User: A binder for this site has to cover greasy helix surfaces while satisfying the charged and polar groups beside them. The target is a glycoside hydrolase family protein from Helicobacter pylori, possibly a single domain of it.

Target sequence: MLCLSRLILAASFLIVDSEGFSPSIYTDYTDKTGHPTIGYGYNLSVYSYESKRITKPQAYGLLTDILKENHKALLSYGWYKNLDAMRRMVILDLSYNLGLSGLFKFKQFIKGYRG

Starting minibinder: DSPESLAAFPHNLLEALLAGSDPDDPESRYKMRKAIKVLIAIFRYQRRVLVREGETEEERERARRVKNEAVREVKRRRREFLGPDAEEDDEDDE

The two are predicted to dock like this:
Amino acid sequence: MLCLSRLILAASFLIVDSEGFSPSIYTDYTDKTGHPTIGYGYNLSVYSYESKRITKPQAYGLLTDILKENHKALLSYGWYKNLDAMRRMVILDLSYNLGLSGLFKFKQFIKGYRG
Amino acid sequence: DSPESLAAFPHNLLEALLAGSDPDDPESRYKMRKAIKVLIAIFRYQRRVLVREGETEEERERARRVKNEAVREVKRRRREFLGPDAEEDDEDDE
Repeated sequence: MLCLSRLILAASFLIVDSEGFSPSIYTDYTDKTGHPTIGYGYNLSVYSYESKRITKPQAYGLLTDILKENHKALLSYGWYKNLDAMRRMVILDLSYNLGLSGLFKFKQFIKGYRG
Repeated sequence: DSPESLAAFPHNLLEALLAGSDPDDPESRYKMRKAIKVLIAIFRYQRRVLVREGETEEERERARRVKNEAVREVKRRRREFLGPDAEEDDEDDE
């Protein structure tokens, strides 16, 4: 099953396409609490990066590393294991944007959606 | 998977996200904006795939119609949850 690589590539393509690239730190959204962000929507309140500048290859590497880590962690949950590839891709995209802990604040729907 | 079936999954996910969120809490608003951006991106991706893989013009037209309607619905729910300051991505869908 070549599915891990295809899944990670598909999810990373979606994120690259939807987030756009920033080589420097900016605050996303102007609500009361925007978060510092760099690269491809890389939320510095959730993830670590020690420089104020980033290249596209560096940002893509961080993105794919997080997607792989999140996928590995999510495979411990039966509801995620039972999803098809498209649905896994959606969950991975959310997990990157929110962080895993942020995603699990919504686990009520994910359990109810499957059950 | 039909375009209608694929459209239902992100909508059901949106409903569950909304049910657990307080629109007056800044962190809930931030998370909802991120989640809605993800859902719109997914609908647009699905549209592109279904149009590319369509064997007839009728299939391609149906994919465009269903996915464009889904994006419009998510944008409507975005406005309902976030209010008038949530304008974004009202560009033409192809």

How do the two meet?

Expert: The binder's first helix lies against target Val90, Leu94 and Phe109. Its second runs from the polar patch around target Asp28 to target Met86. All structures and outcomes here are predictions, with no affinity measurements behind them.

User: Each trial alters the best design so far. First, binder Lys37, salt-bridged to target Glu19, goes to Asn. Is that an upgrade?

Expert: No, a predicted downgrade, so Lys37 stays. Asn makes no lasting contact, probably because it is short and lacks the positive charge.

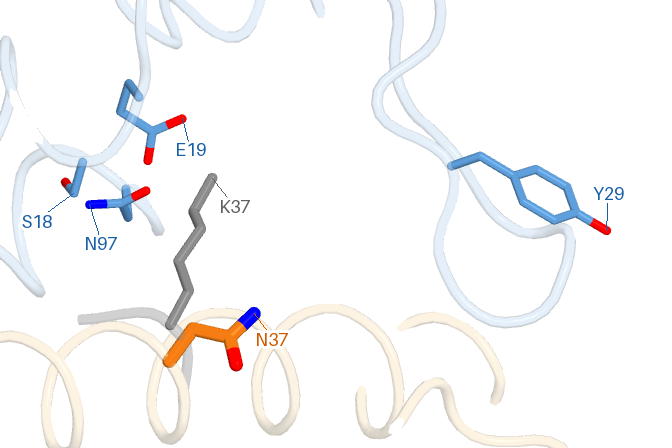
Lys37 to Asn, with the old side chain gray, the new one orange, and target Ser18, Glu19, Tyr29 and Asn97 blue. Here and below, any dashes link polar atoms that lie close in one sampled model; the text goes by what most predictions agree on, which may be fewer bonds.

User: Binder Leu17 rests on target Phe106. Is my colleague right that Leu17 to Gly binds more poorly?

Expert: No, it is predicted to bind far more strongly, and Gly17 is kept. It only grazes Phe106, while binder Asp1 and Ser5 gain polar bonds to target Arg87 and binder Lys37 loses its salt bridge. Removing bulk may let the first helix settle differently.

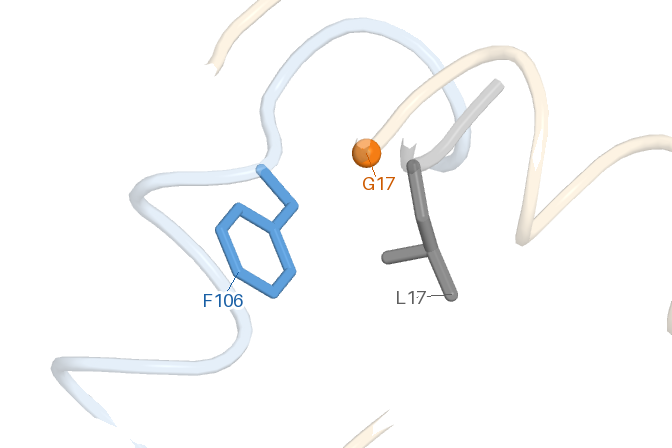
Leu17 to Gly, beside target Phe106.

User: Binder Leu39 just brushes target Val90. Is binding preserved with Leu39 to Tyr?

Expert: No, predicted binding falls sharply, and Leu39 stays. No reliable bound arrangement emerges; perhaps the ring lacks room.

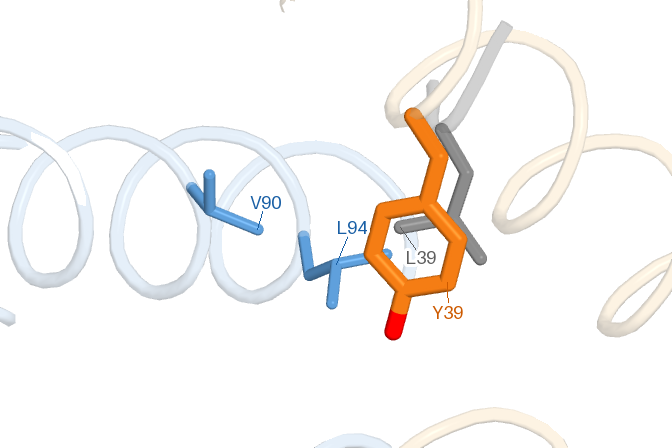
Leu39 to Tyr, with target Val90 and Leu94.

User: Binder Ala41 lightly touches target Leu14 and Ser18. Is Ala41 to Val an upgrade?

Expert: More of a sidegrade in the prediction, so Ala41 remains. Val sits more snugly on both, but losses elsewhere, including binder Arg48's salt bridge to target Asp17, may offset that.

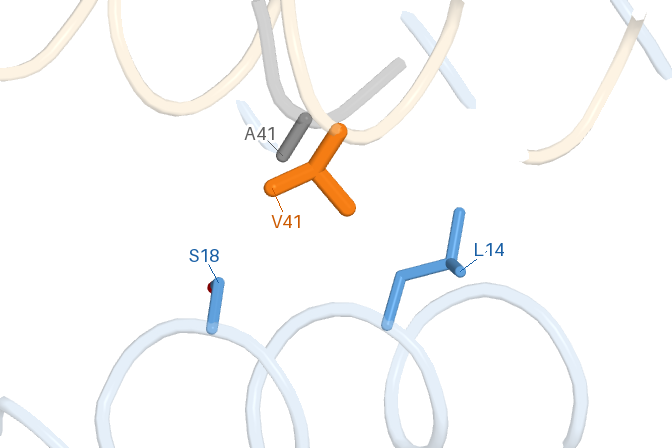
Ala41 to Val, with target Leu14 and Ser18.

User: Binder Ser5 hydrogen-bonds to target Arg87, Leu13 lies on target Ile91 and Phe109, and Glu88 hydrogen-bonds to target Thr30. Do Ser5 to Thr, Leu13 to Glu and Glu88 to Asp together weaken binding, as my colleague thinks?

Expert: Yes, greatly, by prediction, and all are dropped. The binder has no dependable placement. Burying a charge at position 13 is a plausible cause, though untested alone.

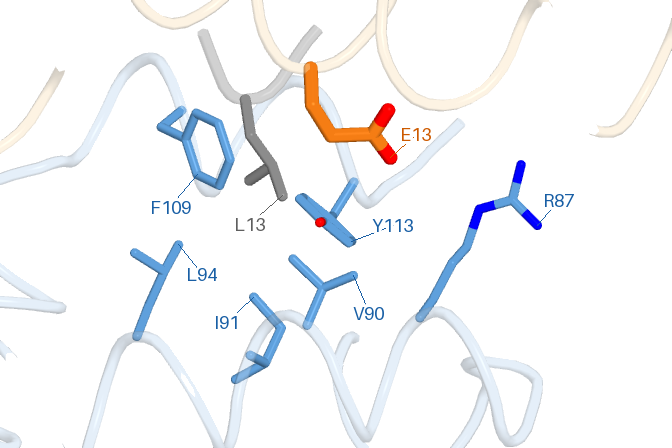
Leu13 to Glu, with target Ile91, Leu94 and Phe109.

User: Binder Tyr30 hydrogen-bonds to target Asp28 and Asn43, Met32 contacts target Phe106, and Leu50 contacts target Met86. Does binding survive Tyr30 to Met, Met32 to Phe and Leu50 to Trp?

Expert: No, computed binding is much reduced, and none is kept. With no trustworthy complex, the blame cannot be divided.

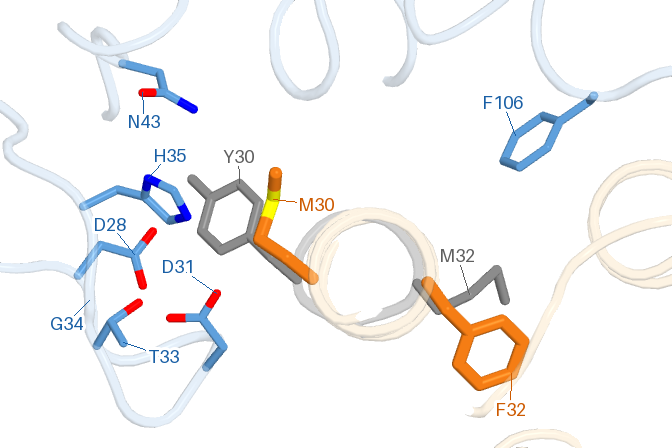
Tyr30 to Met and Met32 to Phe, with target Asp28, His35, Asn43 and Phe106.

User: Binder Tyr30 also leans on target Tyr29 and His35. Is Tyr30 to Leu alone an upgrade?

Expert: No, a large predicted downgrade, so Tyr30 stays. Leu contacts only target Asp31, and binder Arg33 and Lys34 lose their hold on target Tyr29. This patch seems to need the broad ring and its hydroxyl.

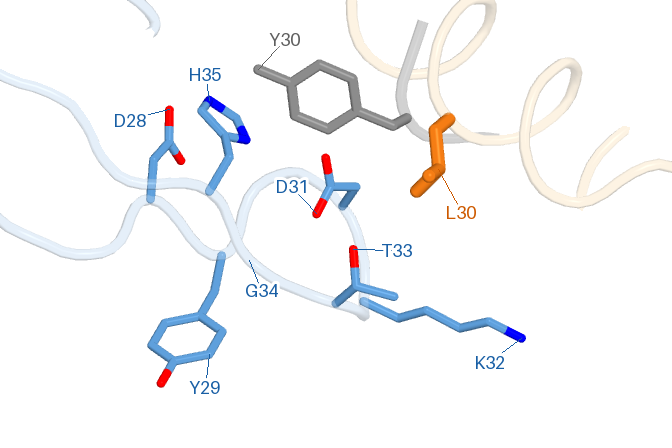
Tyr30 to Leu, with target Asp28, Tyr29, Asp31 and His35.

User: Binder Ala35 skims target Leu94, Leu98 and Phe106. My colleague expects Ala35 to Arg to bind more poorly. Do you agree?

Expert: Yes, far more poorly in the model, so Ala35 stays. Arg reaches Phe106, but the binder's first helix loses contacts with target Leu83, Arg87 and Ile91. The long, charged side chain may wedge the surfaces apart.

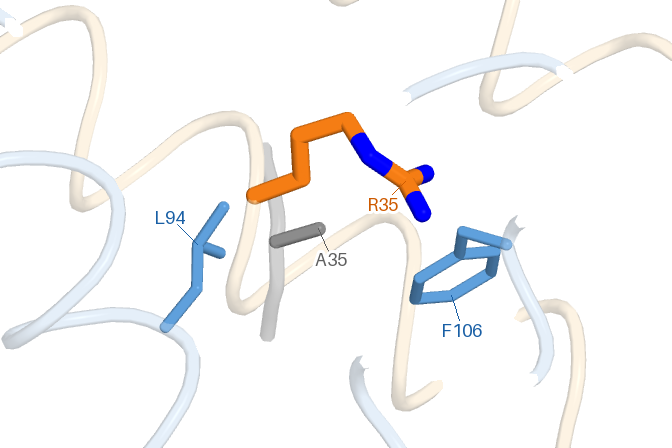
Ala35 to Arg, with target Leu94 and Phe106.

User: Asp89, in a binder loop, grazes target Tyr29. Is binding preserved with Asp89 to Gly?

Expert: Yes, predicted binding is essentially preserved, though the substitution is not adopted. Gly makes no stable contact, suggesting a peripheral position.

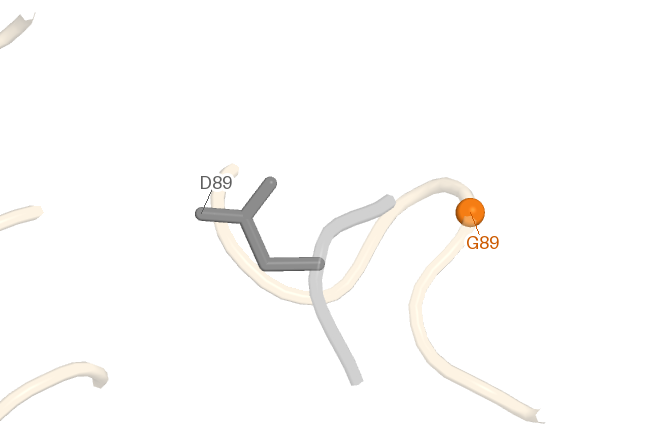
Asp89 to Gly, with the old binder laid onto the new pose and no target residue near enough to draw.

User: Binder Phe9 nestles among target Leu83, Arg87, Val90, Ile91 and Tyr113, with Ser5 bonded to target Arg87 and Leu39 near target Val90. Is combining Ser5 to Tyr, Phe9 to Val and Leu39 to Trp an upgrade?

Expert: No, a steep predicted downgrade, and the set is discarded. No convincing complex forms. Val may underfill the pocket, and Trp recalls the earlier Tyr at 39, but neither effect is isolated.

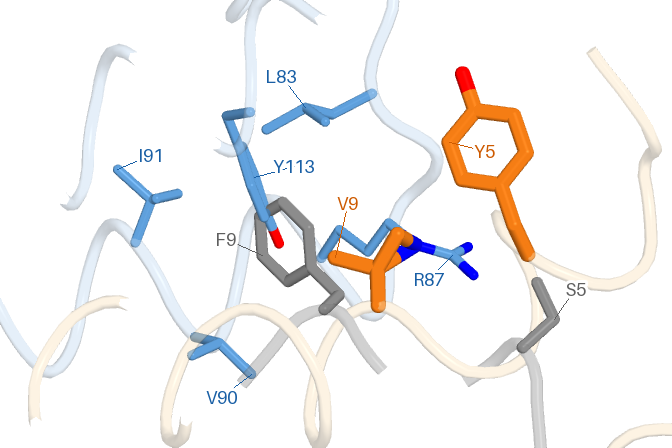
Phe9 to Val and Ser5 to Tyr, with target Arg87, Val90 and Tyr113.

User: Binder Lys37 now lies against target Tyr29. Is my colleague right that Lys37 to Arg weakens binding?

Expert: No, predicted binding is comparable, and Lys37 remains. Arg only brushes target Ser18 and Tyr29, but unlike Asn it retains the charge, which may be enough.

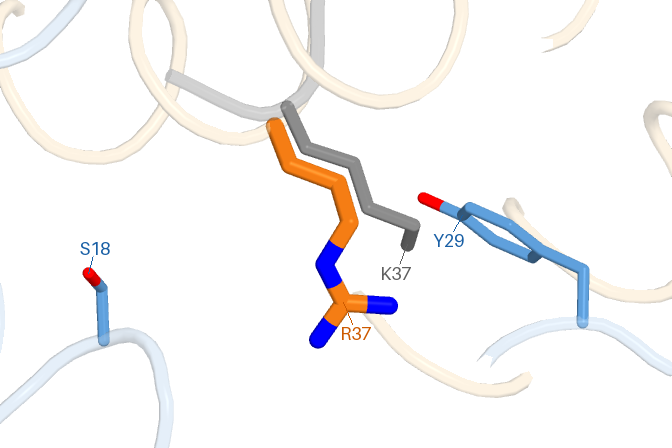
Lys37 to Arg, with target Ser18 and Tyr29.

User: Binder Gly20 has no persistent target contact. Is binding preserved with Gly20 to Ser?

Expert: Preserved and improved, by prediction, so Ser20 joins Gly17. It hydrogen-bonds to the backbone of target Lys105, possibly steadying the end of the first helix.

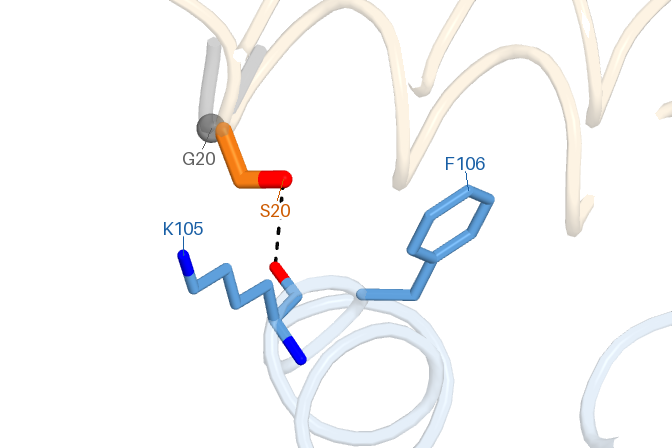
Gly20 to Ser, with target Lys105 and Phe106.

User: Binder Glu53 also lacks a regular partner on the target. Is Glu53 to Arg an upgrade?

Expert: No, a predicted sidegrade, and it is set aside. Arg finds no partner either, which probably explains why reversing the charge matters little.

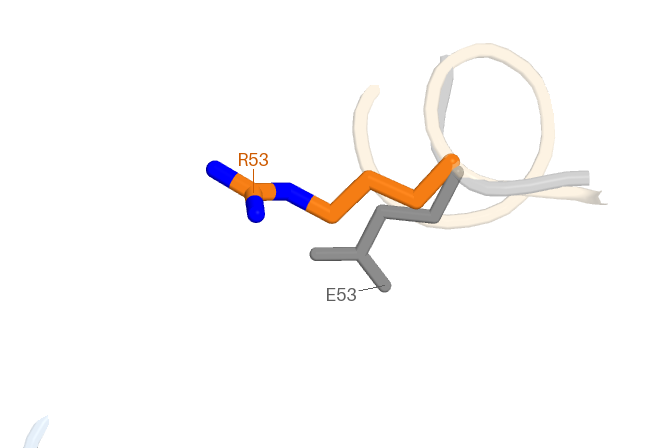
Glu53 to Arg, with no target residue near enough to draw.

User: Binder Phe9 still fills the pocket between target Leu83 and Tyr113. Does Phe9 to Asp bind more poorly, as my colleague suspects?

Expert: Yes, modelled binding is far weaker, so Phe9 stays. Asp scarcely reaches target Arg87, the binder shifts, and its Asp1 loses the salt bridge to that arginine. A small carboxylate likely suits this greasy pocket poorly.

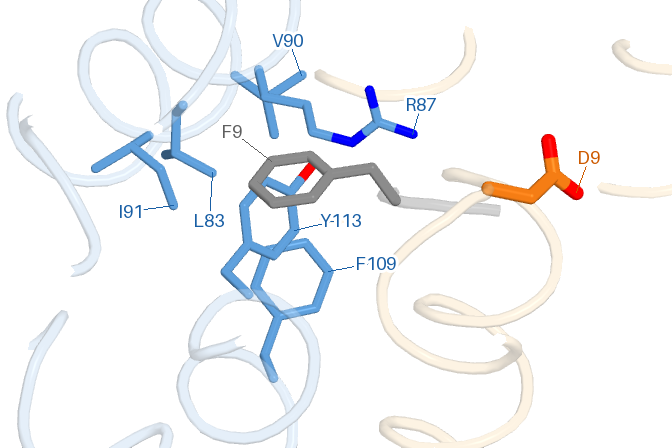
Phe9 to Asp, with target Leu83, Arg87, Ile91 and Tyr113.

User: Binder Met32 now makes only glancing contact with target Phe106. Is binding preserved with Met32 to Tyr?

Expert: No, it is predicted to drop heavily, and Met32 stays. The binder's placement becomes uncertain, and so faint a contact does not explain the loss.

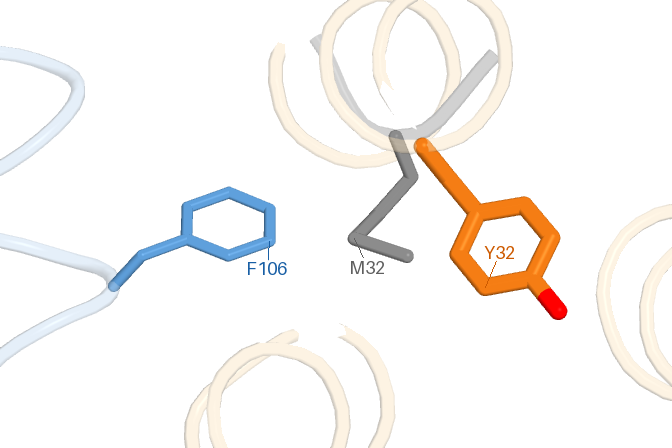
Met32 to Tyr, beside target Phe106.

User: Binder Leu6 touches target Met86, Glu27 hydrogen-bonds to target His35, and Arg29 pairs with target Asp31. Are Leu6 to Phe, Glu27 to Leu and Arg29 to Trp jointly an upgrade?

Expert: No, a major predicted downgrade, and none carries forward. There is no well-defined complex. Trading polar partners for hydrophobic bulk may hurt, but the individual effects are unknown.

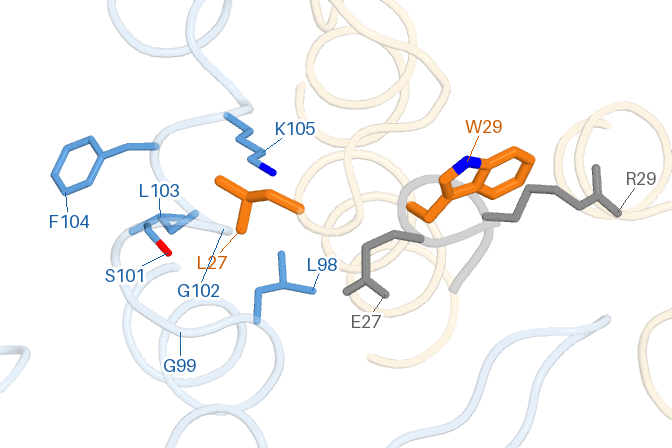
Glu27 to Leu and Arg29 to Trp, laid onto the earlier design's pose, with target Leu98, Gly102 and Lys105.

User: Binder Ile42 sits on target Leu14 and Val90, while binder Glu53 and Asp89 make no lasting contact. My colleague thinks Ile42 to Asn, Glu53 to Arg and Asp89 to Tyr together bind more poorly. Your opinion?

Expert: No, the variant is expected to bind more strongly, and all three are kept. Asn42 still meets Val90 and adds a hydrogen bond to target Asp93, while Arg53 and Tyr89 find no steady partner. That bond is a plausible reason, and Arg53 alone was neutral, but no variant separates Asn42 from Tyr89.

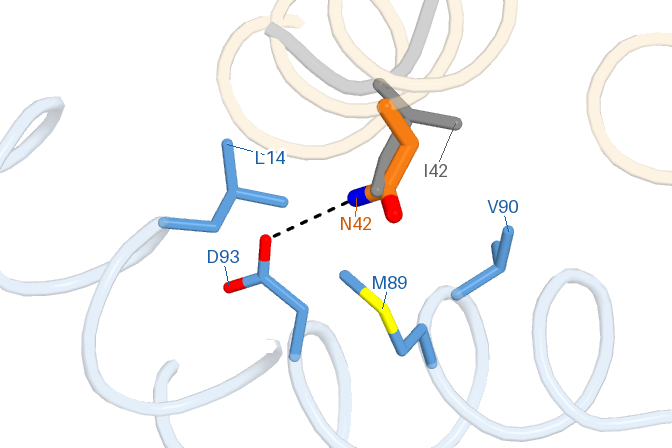
Ile42 to Asn, with target Leu14, Met89, Val90 and Asp93.

User: Binder Phe9 now touches target Phe109 as well as its earlier pocket. Is binding preserved with Phe9 to Ile?

Expert: No, predicted binding is greatly reduced, so Phe9 stays. Ile holds only target Arg87 and Tyr113, suggesting that hydrophobicity without the ring's reach is insufficient.

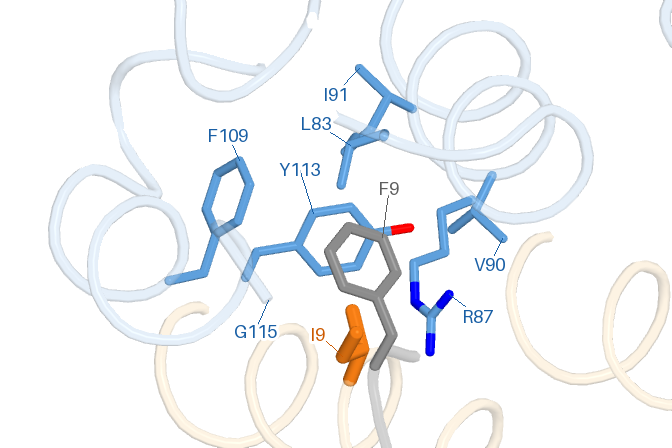
Phe9 to Ile, with target Arg87, Val90, Phe109 and Tyr113.

User: Which design comes out best?

Expert: The one carrying Gly17, Ser20, Asn42, Arg53 and Tyr89, which is predicted to bind far better than the start and has a confidently modelled interface.

Its sequence: DSPESLAAFPHNLLEAGLASSDPDDPESRYKMRKAIKVLIANFRYQRRVLVRRGETEEERERARRVKNEAVREVKRRRREFLGPDAEEYDEDDE

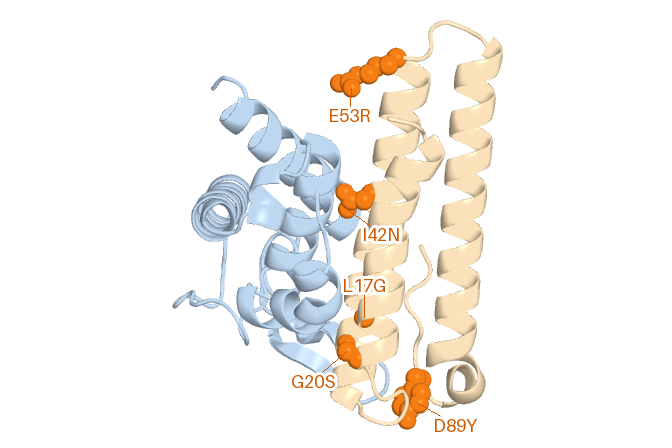
The final complex, with the target pale blue, the binder pale orange and side chains that differ from the start as orange spheres.

User: What does this target want from a binder?

Expert: The predictions favor two aromatic anchors: binder Phe9 in the pocket around target Val90 and Tyr113, and binder Tyr30 against target Asp28 and His35. Between them, binder Leu13 and Val38 cover hydrophobic surface. Binder Arg29, Arg33, Lys34 and Lys37 supply positive charge to target Glu19, Asp28 and Asp31.

They also favor small binder residues at 17 and 35, and Ser at 20, although its hydrogen bond does not persist in the final model. Binder Asn42 suits target Asp93, but its own contribution is unproven. Positions 41, 53 and 89 tolerate the substitutions tried.

The predictions argue against replacing either anchor with a smaller side chain, removing the charge at 37, putting Arg at 35, or placing aromatic rings at 32 and 39, where slight target contact does not mean freedom to substitute.